We started from a helical minibinder of 94 residues, modelled lying against a helical stretch of a DUF465 domain-containing protein from Desulfonatronovibrio.

The target was: MTNLPTEESAPDEIELIKKKMEDFLNQKKECQKRVRKLMAAEDPSQGIFHNQEIFALQQDSLRLEVEAEFCRKKINRLSLGYES

The starting design was: SRELREAREVLLEVIRDLEGIAEPGNYPMANLLAALRIIAEPEVLRRARGFYRGGGTEEMREWLKTINPPTADLLVRILVHEVFEEMEARERAQ

Folding the sequences together gives this model.
Amino acid sequence: MTNLPTEESAPDEIELIKKKMEDFLNQKKECQKRVRKLMAAEDPSQGIFHNQEIFALQQDSLRLEVEAEFCRKKINRLSLGYES
Amino acid sequence: SRELREAREVLLEVIRDLEGIAEPGNYPMANLLAALRIIAEPEVLRRARGFYRGGGTEEMREWLKTINPPTADLLVRILVHEVFEEMEARERAQ
């Protein structure tokens, strides 16, 4: 049955989820970096703003933070299932 | 169902952890987490699952706008990918 042989894939599953979590956190960091660049490029004296793009990036940053936390919980639950 | 209760428990754990580490003044995260807490109520989460199972992602989005308009798109993505798809994967593995 694949259930018992999939124990050999459980460390691979944890490692896969860690990579997914790291990717979410990197994307969040890139969103925040882009926000800083857009804010630095704003020029109120010339009416140059990037409000819509900044808002969208901040929303993505929130989502990515939540998704990374789901990954962390899954890693913890899988790790506990193999430690006990 | 047992799988929905387990998914709800994970969701509540995520909410609690993020509330505990949220920086003061991170109002957008606090607002998203407040909306997720409403959805985490058992009857509300069951209704969200009903939309998901019926293939009605757009109907789910419109309903979520009645709960928290600014977060509706985020809520759909979180519920579909982190709650319901994970729940279905566990159901199939059993």

Every structure and every effect on binding here came from computer prediction, and none was measured. The binder's first, second and fifth helices faced the target. Its V14, L18, P28, M29 and I78 covered a nonpolar strip formed by the target's L62, V66 and F70, while its E13, D17 and E86 paired with the target's R77, K73 and K74, respectively. Each mutant was compared with the baseline, the best design up to that point.

Consider first D17E, M29F and I78K, which together greatly worsened predicted binding. The mutant could not be placed reliably on the target. Binder M29 and I78 had both rested on target V66, so a rigid ring and a charged lysine arrived at the nonpolar strip together. Either could have been costly, and lengthening the acid that paired with target K73 could not be judged separately.

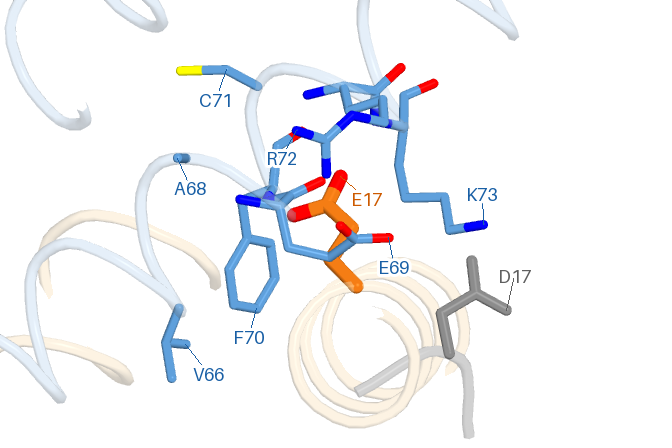
D17E laid onto the earlier pose near target E69 and K73, with the old side chain gray, the new one orange and target residues blue. These views use one predicted model apiece and draw its polar contacts as dashes; the text follows the consensus of the predictions, so the two can differ.

Next came E13Q, V14F and I78Y, which seemed to hurt modelled binding badly. Again no dependable pose emerged. Binder V14 and I78 had both leaned on target F70, and aromatic rings may have been too large for those spaces. Glutamine at binder position 13 also lacked the charge for the salt bridge to target R77.

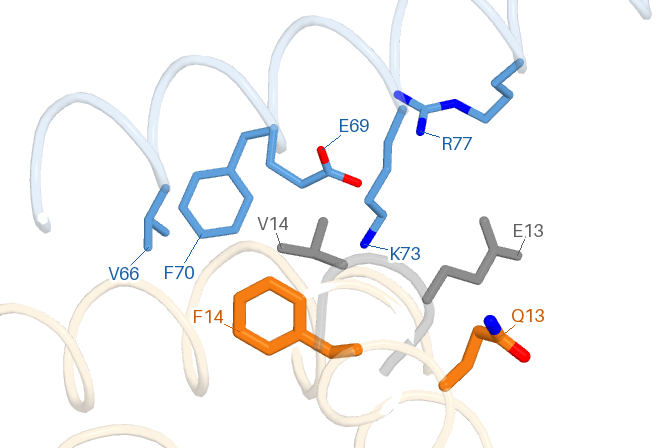
V14F and E13Q beside target E69, F70, K73 and R77.

Adding V14M and L74E to the binder was expected to make binding much weaker, and the position of the complex became uncertain. Binder V14 had sat against target E69 and F70, and binder L74 against target Q59. A longer chain at the first site might have caused crowding, while an acid at the second might have been hard to shield from water.

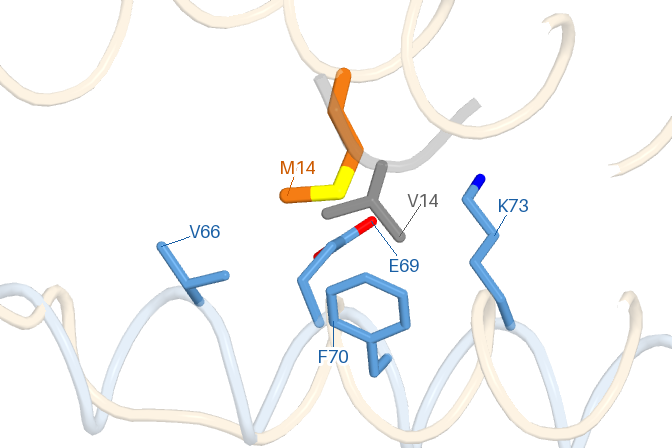
V14M laid onto the earlier pose, near target V66, E69 and F70.

When P28A and L32I were introduced into the baseline, predicted binding held about steady. Alanine kept the proline's contact with target L62, and isoleucine settled against that same residue, which the leucine had only grazed. The pose shifted: binder I21 and N26 reached target E65, while binder V10 left target F70 and R77. Gains and losses may have cancelled, and the starting design remained the baseline.

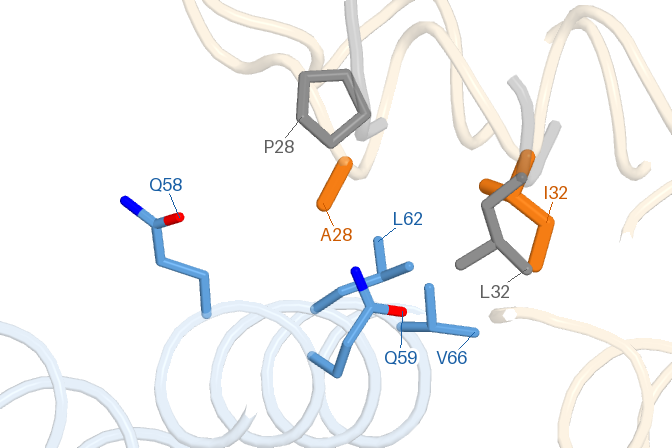
P28A and L32I near target L62 and V66.

Introduced into the binder, V10T and I78Y gave a computed affinity that was severely compromised, with no trustworthy pose. Threonine put a hydroxyl where binder V10 had touched target F70 and R77. Tyrosine at 78 had now appeared in two heavy losses, suggesting that the space over target V66 and F70 suited a smaller side chain, though neither mutant isolated it.

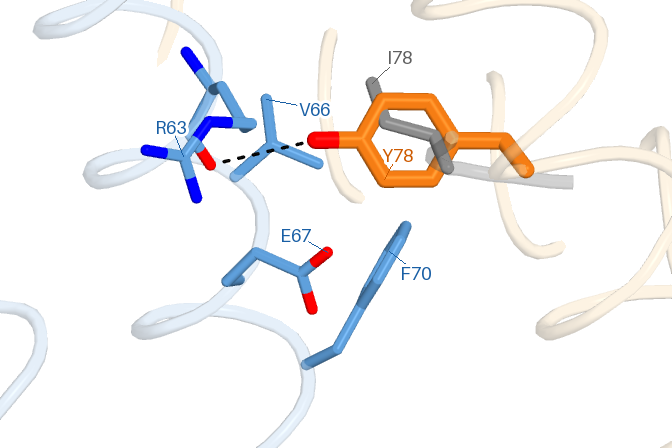
I78Y beside target R63, V66, E67 and F70.

As for L18D, R77D and E86D, this mutant was predicted to bind far more loosely and found no convincing placement. Binder L18 had lain on target V66 and E69, so aspartate brought a negative charge to a nonpolar patch beside another acid, a plausible source of trouble. The other swaps reversed a charge near target R63 and shortened the acid that had reached target K74.

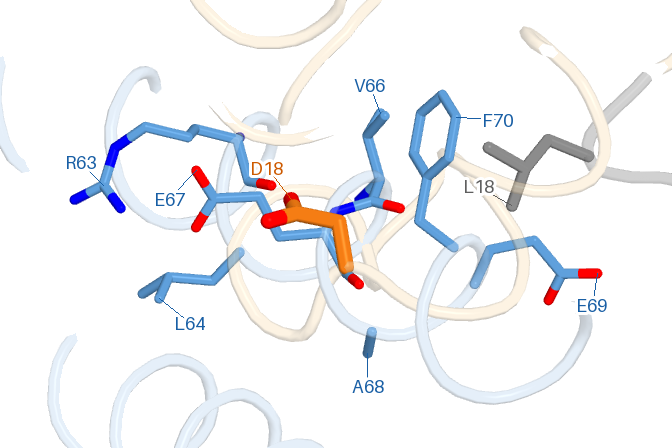
L18D laid onto the earlier pose, near target V66, E69 and F70.

Now consider L18Q with L32I, which sharply worsened predicted binding and left the pose unresolved. L32I had been tolerated alongside P28A, so suspicion fell on position 18. Even an uncharged amide was probably a poor cover for target V66, since burying a polar group costs hydrogen bonds to water.

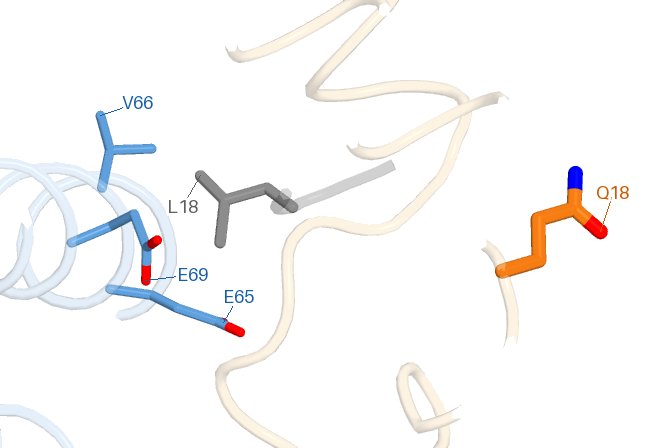
L18Q laid onto the earlier pose, near target E65, V66 and E69.

The combination of T71N, E82H and E86Y seemed to help modelled binding, and all three swaps entered the baseline. In a binder loop, N71 formed a hydrogen bond to target Q59, where threonine had made no lasting contact. Binder H82 stayed on target F70 without placing an acid near target E67, and binder Y86 traded a salt bridge to target K74 for packing on target R77.

The pose moved too. Binder I21 met target E69, binder N26 bonded to target E65, and binder L32 reached target L62. Meanwhile binder V10 lost its contacts and binder E13 its salt bridge. The new bond to target Q59 was an attractive explanation, but no single swap could take the credit.

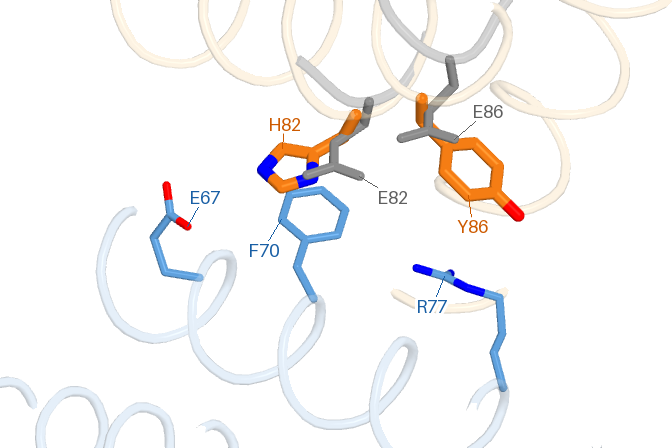
E82H and E86Y near target E67, F70 and R77, with the old binder laid onto the new pose.

Adding L18I and M29L to this new baseline was expected to make binding far weaker. Isoleucine gave up the leucine's contacts with target V66 and E69 and merely brushed target F70. Leucine at 29 kept target L62 but no longer reached target E65, and binder L74 came away from target V66. Both swaps were nonpolar, so shape and reach evidently mattered as well.

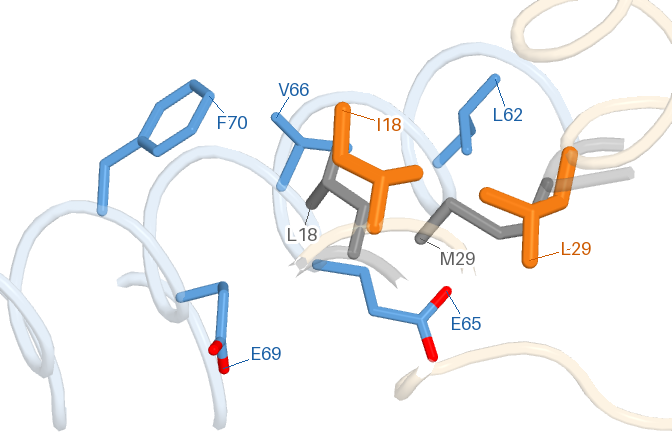
M29L and L18I facing target L62, E65, V66, E69 and F70.

When R49L and H82E were introduced, predicted binding improved, and both were carried into the baseline. Position 49, in the binder's third helix, had no persistent target contact before or after. Position 82 returned to its original glutamate and still lay against target F70. The contacts did not explain the gain, but the histidine was clearly dispensable in this setting.

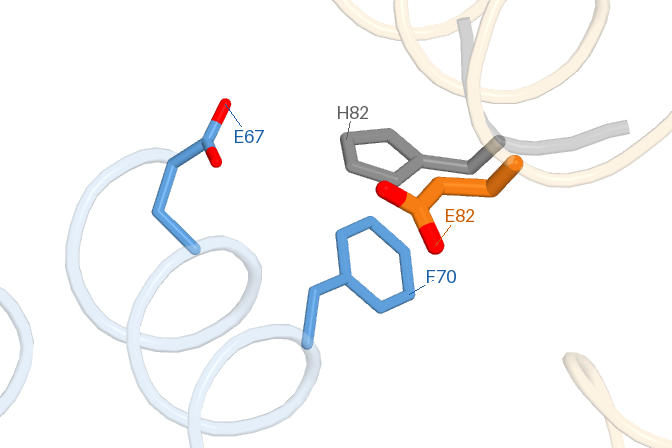
H82E beside target E67 and F70.

Introduced together, D17E, N26F and Y86K gave a computed affinity that was roughly conserved, and they were not kept. Binder E17 preserved the salt bridge to target K73, suggesting that either acid could serve. Binder F26 exchanged a hydrogen bond to target E65 for packing on target L62, while binder K86 left target R77 and sat near the like-charged target K73. Elsewhere, the bond from binder P70's backbone to target Q59 disappeared, so the even result may have hidden offsetting effects.

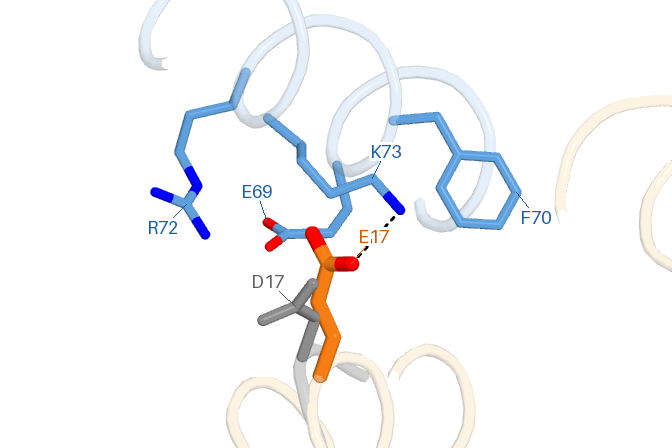
D17E among target E69, F70, R72 and K73.

Turning to I21N, P28D and P70T, the mutant was predicted to bind much more loosely. Binder I21 had lain along target E65 and E69, and asparagine kept only the latter, despite forming a hydrogen bond there. Aspartate at 28 put a charge against target L62. Threonine at 70 still touched target F55, but both binder positions 70 and 71 lost their bonds to target Q59, perhaps because proline had held the loop in shape.

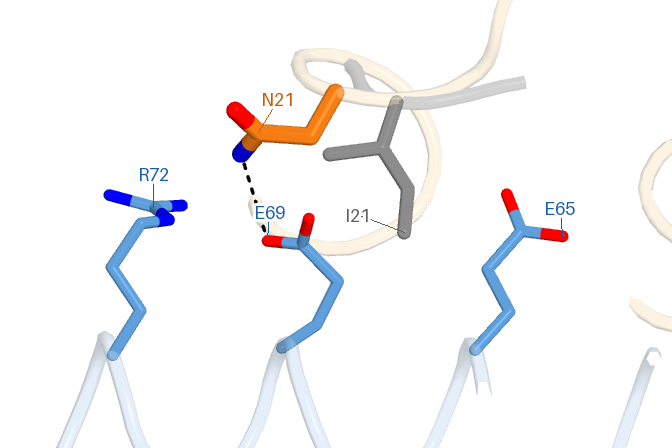
I21N near target E65, E69 and R72.

Consider E13A with N71H, which worsened predicted binding by a wide margin. Binder E13 had by now been only skimming target K73, and alanine lost even that. Histidine at 71 kept a hydrogen bond to target Q59. Such small contact changes did not account for the loss, though the glutamate's charge or the asparagine's exact fit may have mattered.

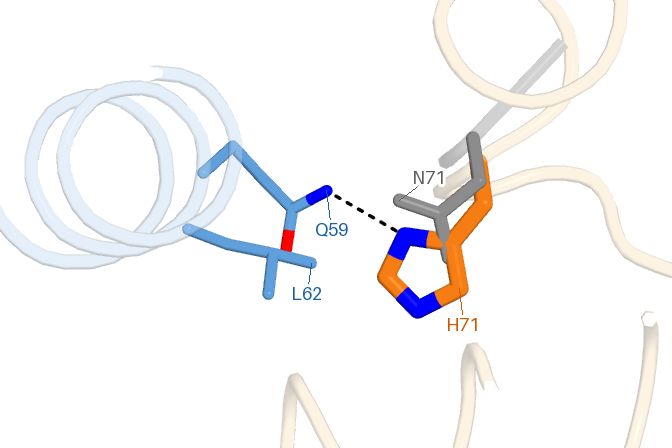
N71H beside target Q59 and L62.

The pair I38A and Y86E seemed to matter little for modelled binding, and the baseline stayed as it was. Position 38, in the binder's second helix, made no regular contact with the target in either form. Glutamate at 86 gave up the tyrosine's contact with target R77, which suggested that this contact contributed little.

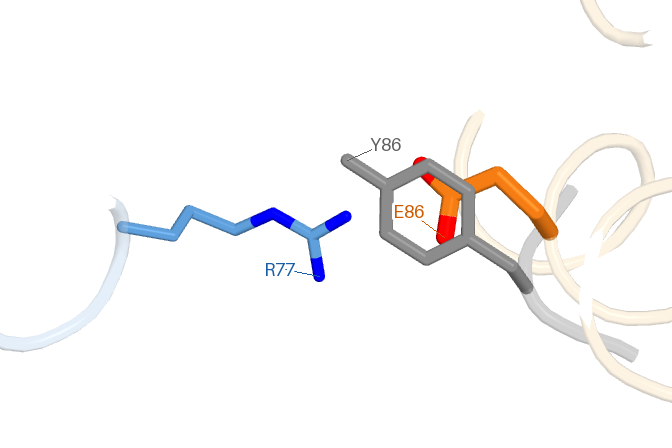
Y86E near target R77.

Adding N71D and R77A was expected to make binding much weaker. Aspartate still formed a hydrogen bond to target Q59, but alanine removed the salt bridge that binder R77 made with target E67 in the baseline. Both swaps also made the binder more negative opposite a surface already carrying several glutamates. Either the lost pair or the altered loop could have been responsible.

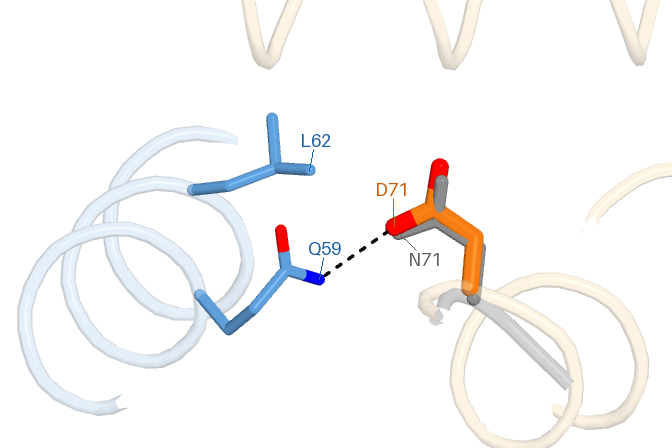
N71D beside target Q59 and L62.

When E13L and L18N were introduced, predicted binding declined steeply, and the binder had no well-defined position. Asparagine replaced the leucine covering target V66 and E69, echoing the earlier polar swaps at that site. The removal of binder E13's charge near target K73 may have contributed too.

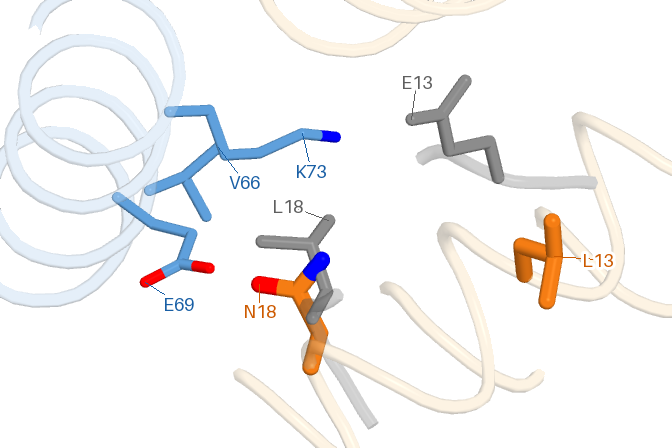
L18N and E13L near target V66, E69 and K73.

Introduced into the binder, V14I and Y86E gave a computed affinity that was essentially conserved, and neither was retained. Isoleucine rested on target F70 as valine had, although binder L18 slipped off target V66. Position 86 again released target R77 without apparent cost. Position 14 thus seemed to accept a slightly larger branched side chain.

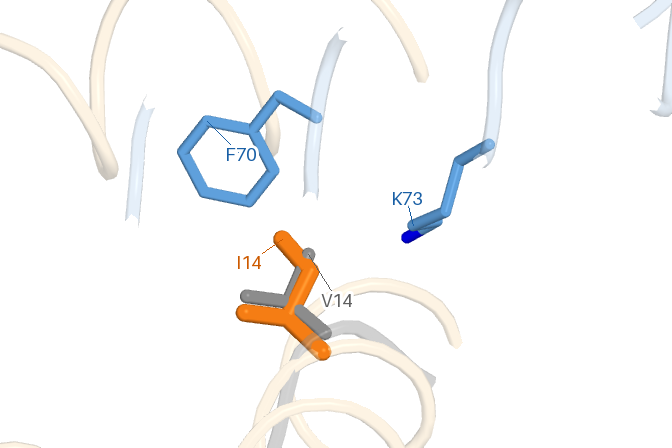
V14I beside target F70 and K73.

With L18Q and P70E, the binder was predicted to hold the target far more loosely. Glutamine lost target V66 and scarcely reached target E69, and binder I21 came off target E65. Glutamate at 70 kept the backbone hydrogen bond to target Q59 but lost the proline's contact with target F55. Each swap removed nonpolar packing, and either may have driven the decline.

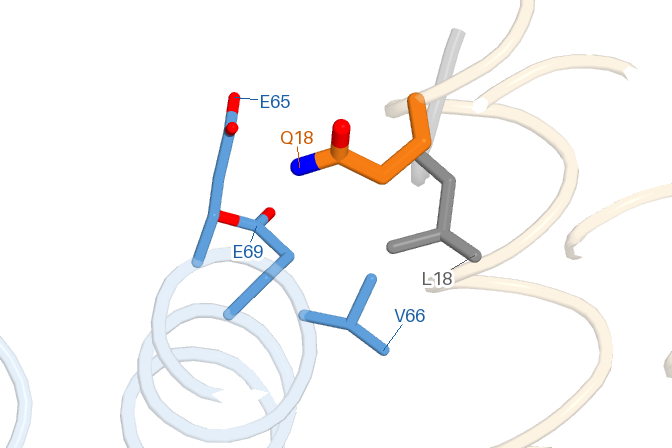
L18Q near target E65, V66 and E69.

The best design overall was therefore the baseline reached with R49L and H82E. It differed from the start by R49L, T71N and E86Y, had a confidently modelled interface, and was predicted to bind far better.

Its sequence was: SRELREAREVLLEVIRDLEGIAEPGNYPMANLLAALRIIAEPEVLRRALGFYRGGGTEEMREWLKTINPPNADLLVRILVHEVFEYMEARERAQ

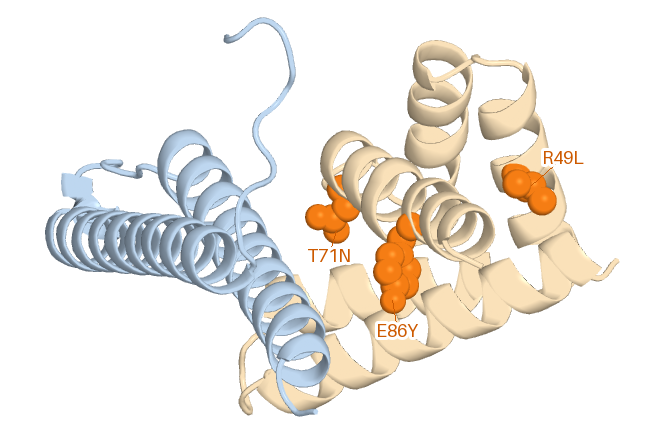
The whole final complex, with the target pale blue, the binder pale orange and the side chains that differ from the start shown as orange spheres.

So what did this target want? Since swaps always came in groups, the lessons for single positions were inferences. Above all, the predictions favored well-fitted aliphatic side chains over the target's L62, V66 and F70. On the binder, that meant leucine at 18, valine or isoleucine at 14, methionine at 29, leucine at 74 and isoleucine at 78, with I21 alongside and P28 and L32 on target L62. Every mutant that replaced L18 fared far worse, even with isoleucine.

Around that core, the predictions favored an acid at binder 17 for target K73, arginine at binder 77 for target E67, and the binder's P70 and N71 for target F55 and Q59. Binder E13 seemed worth keeping despite its faint contact, whereas positions 26 and 86 appeared more forgiving. The things to avoid were charges or amides on the nonpolar strip, aromatic rings at binder 14, 29 or 78, and the assumption that a surviving hydrogen bond made a swap harmless.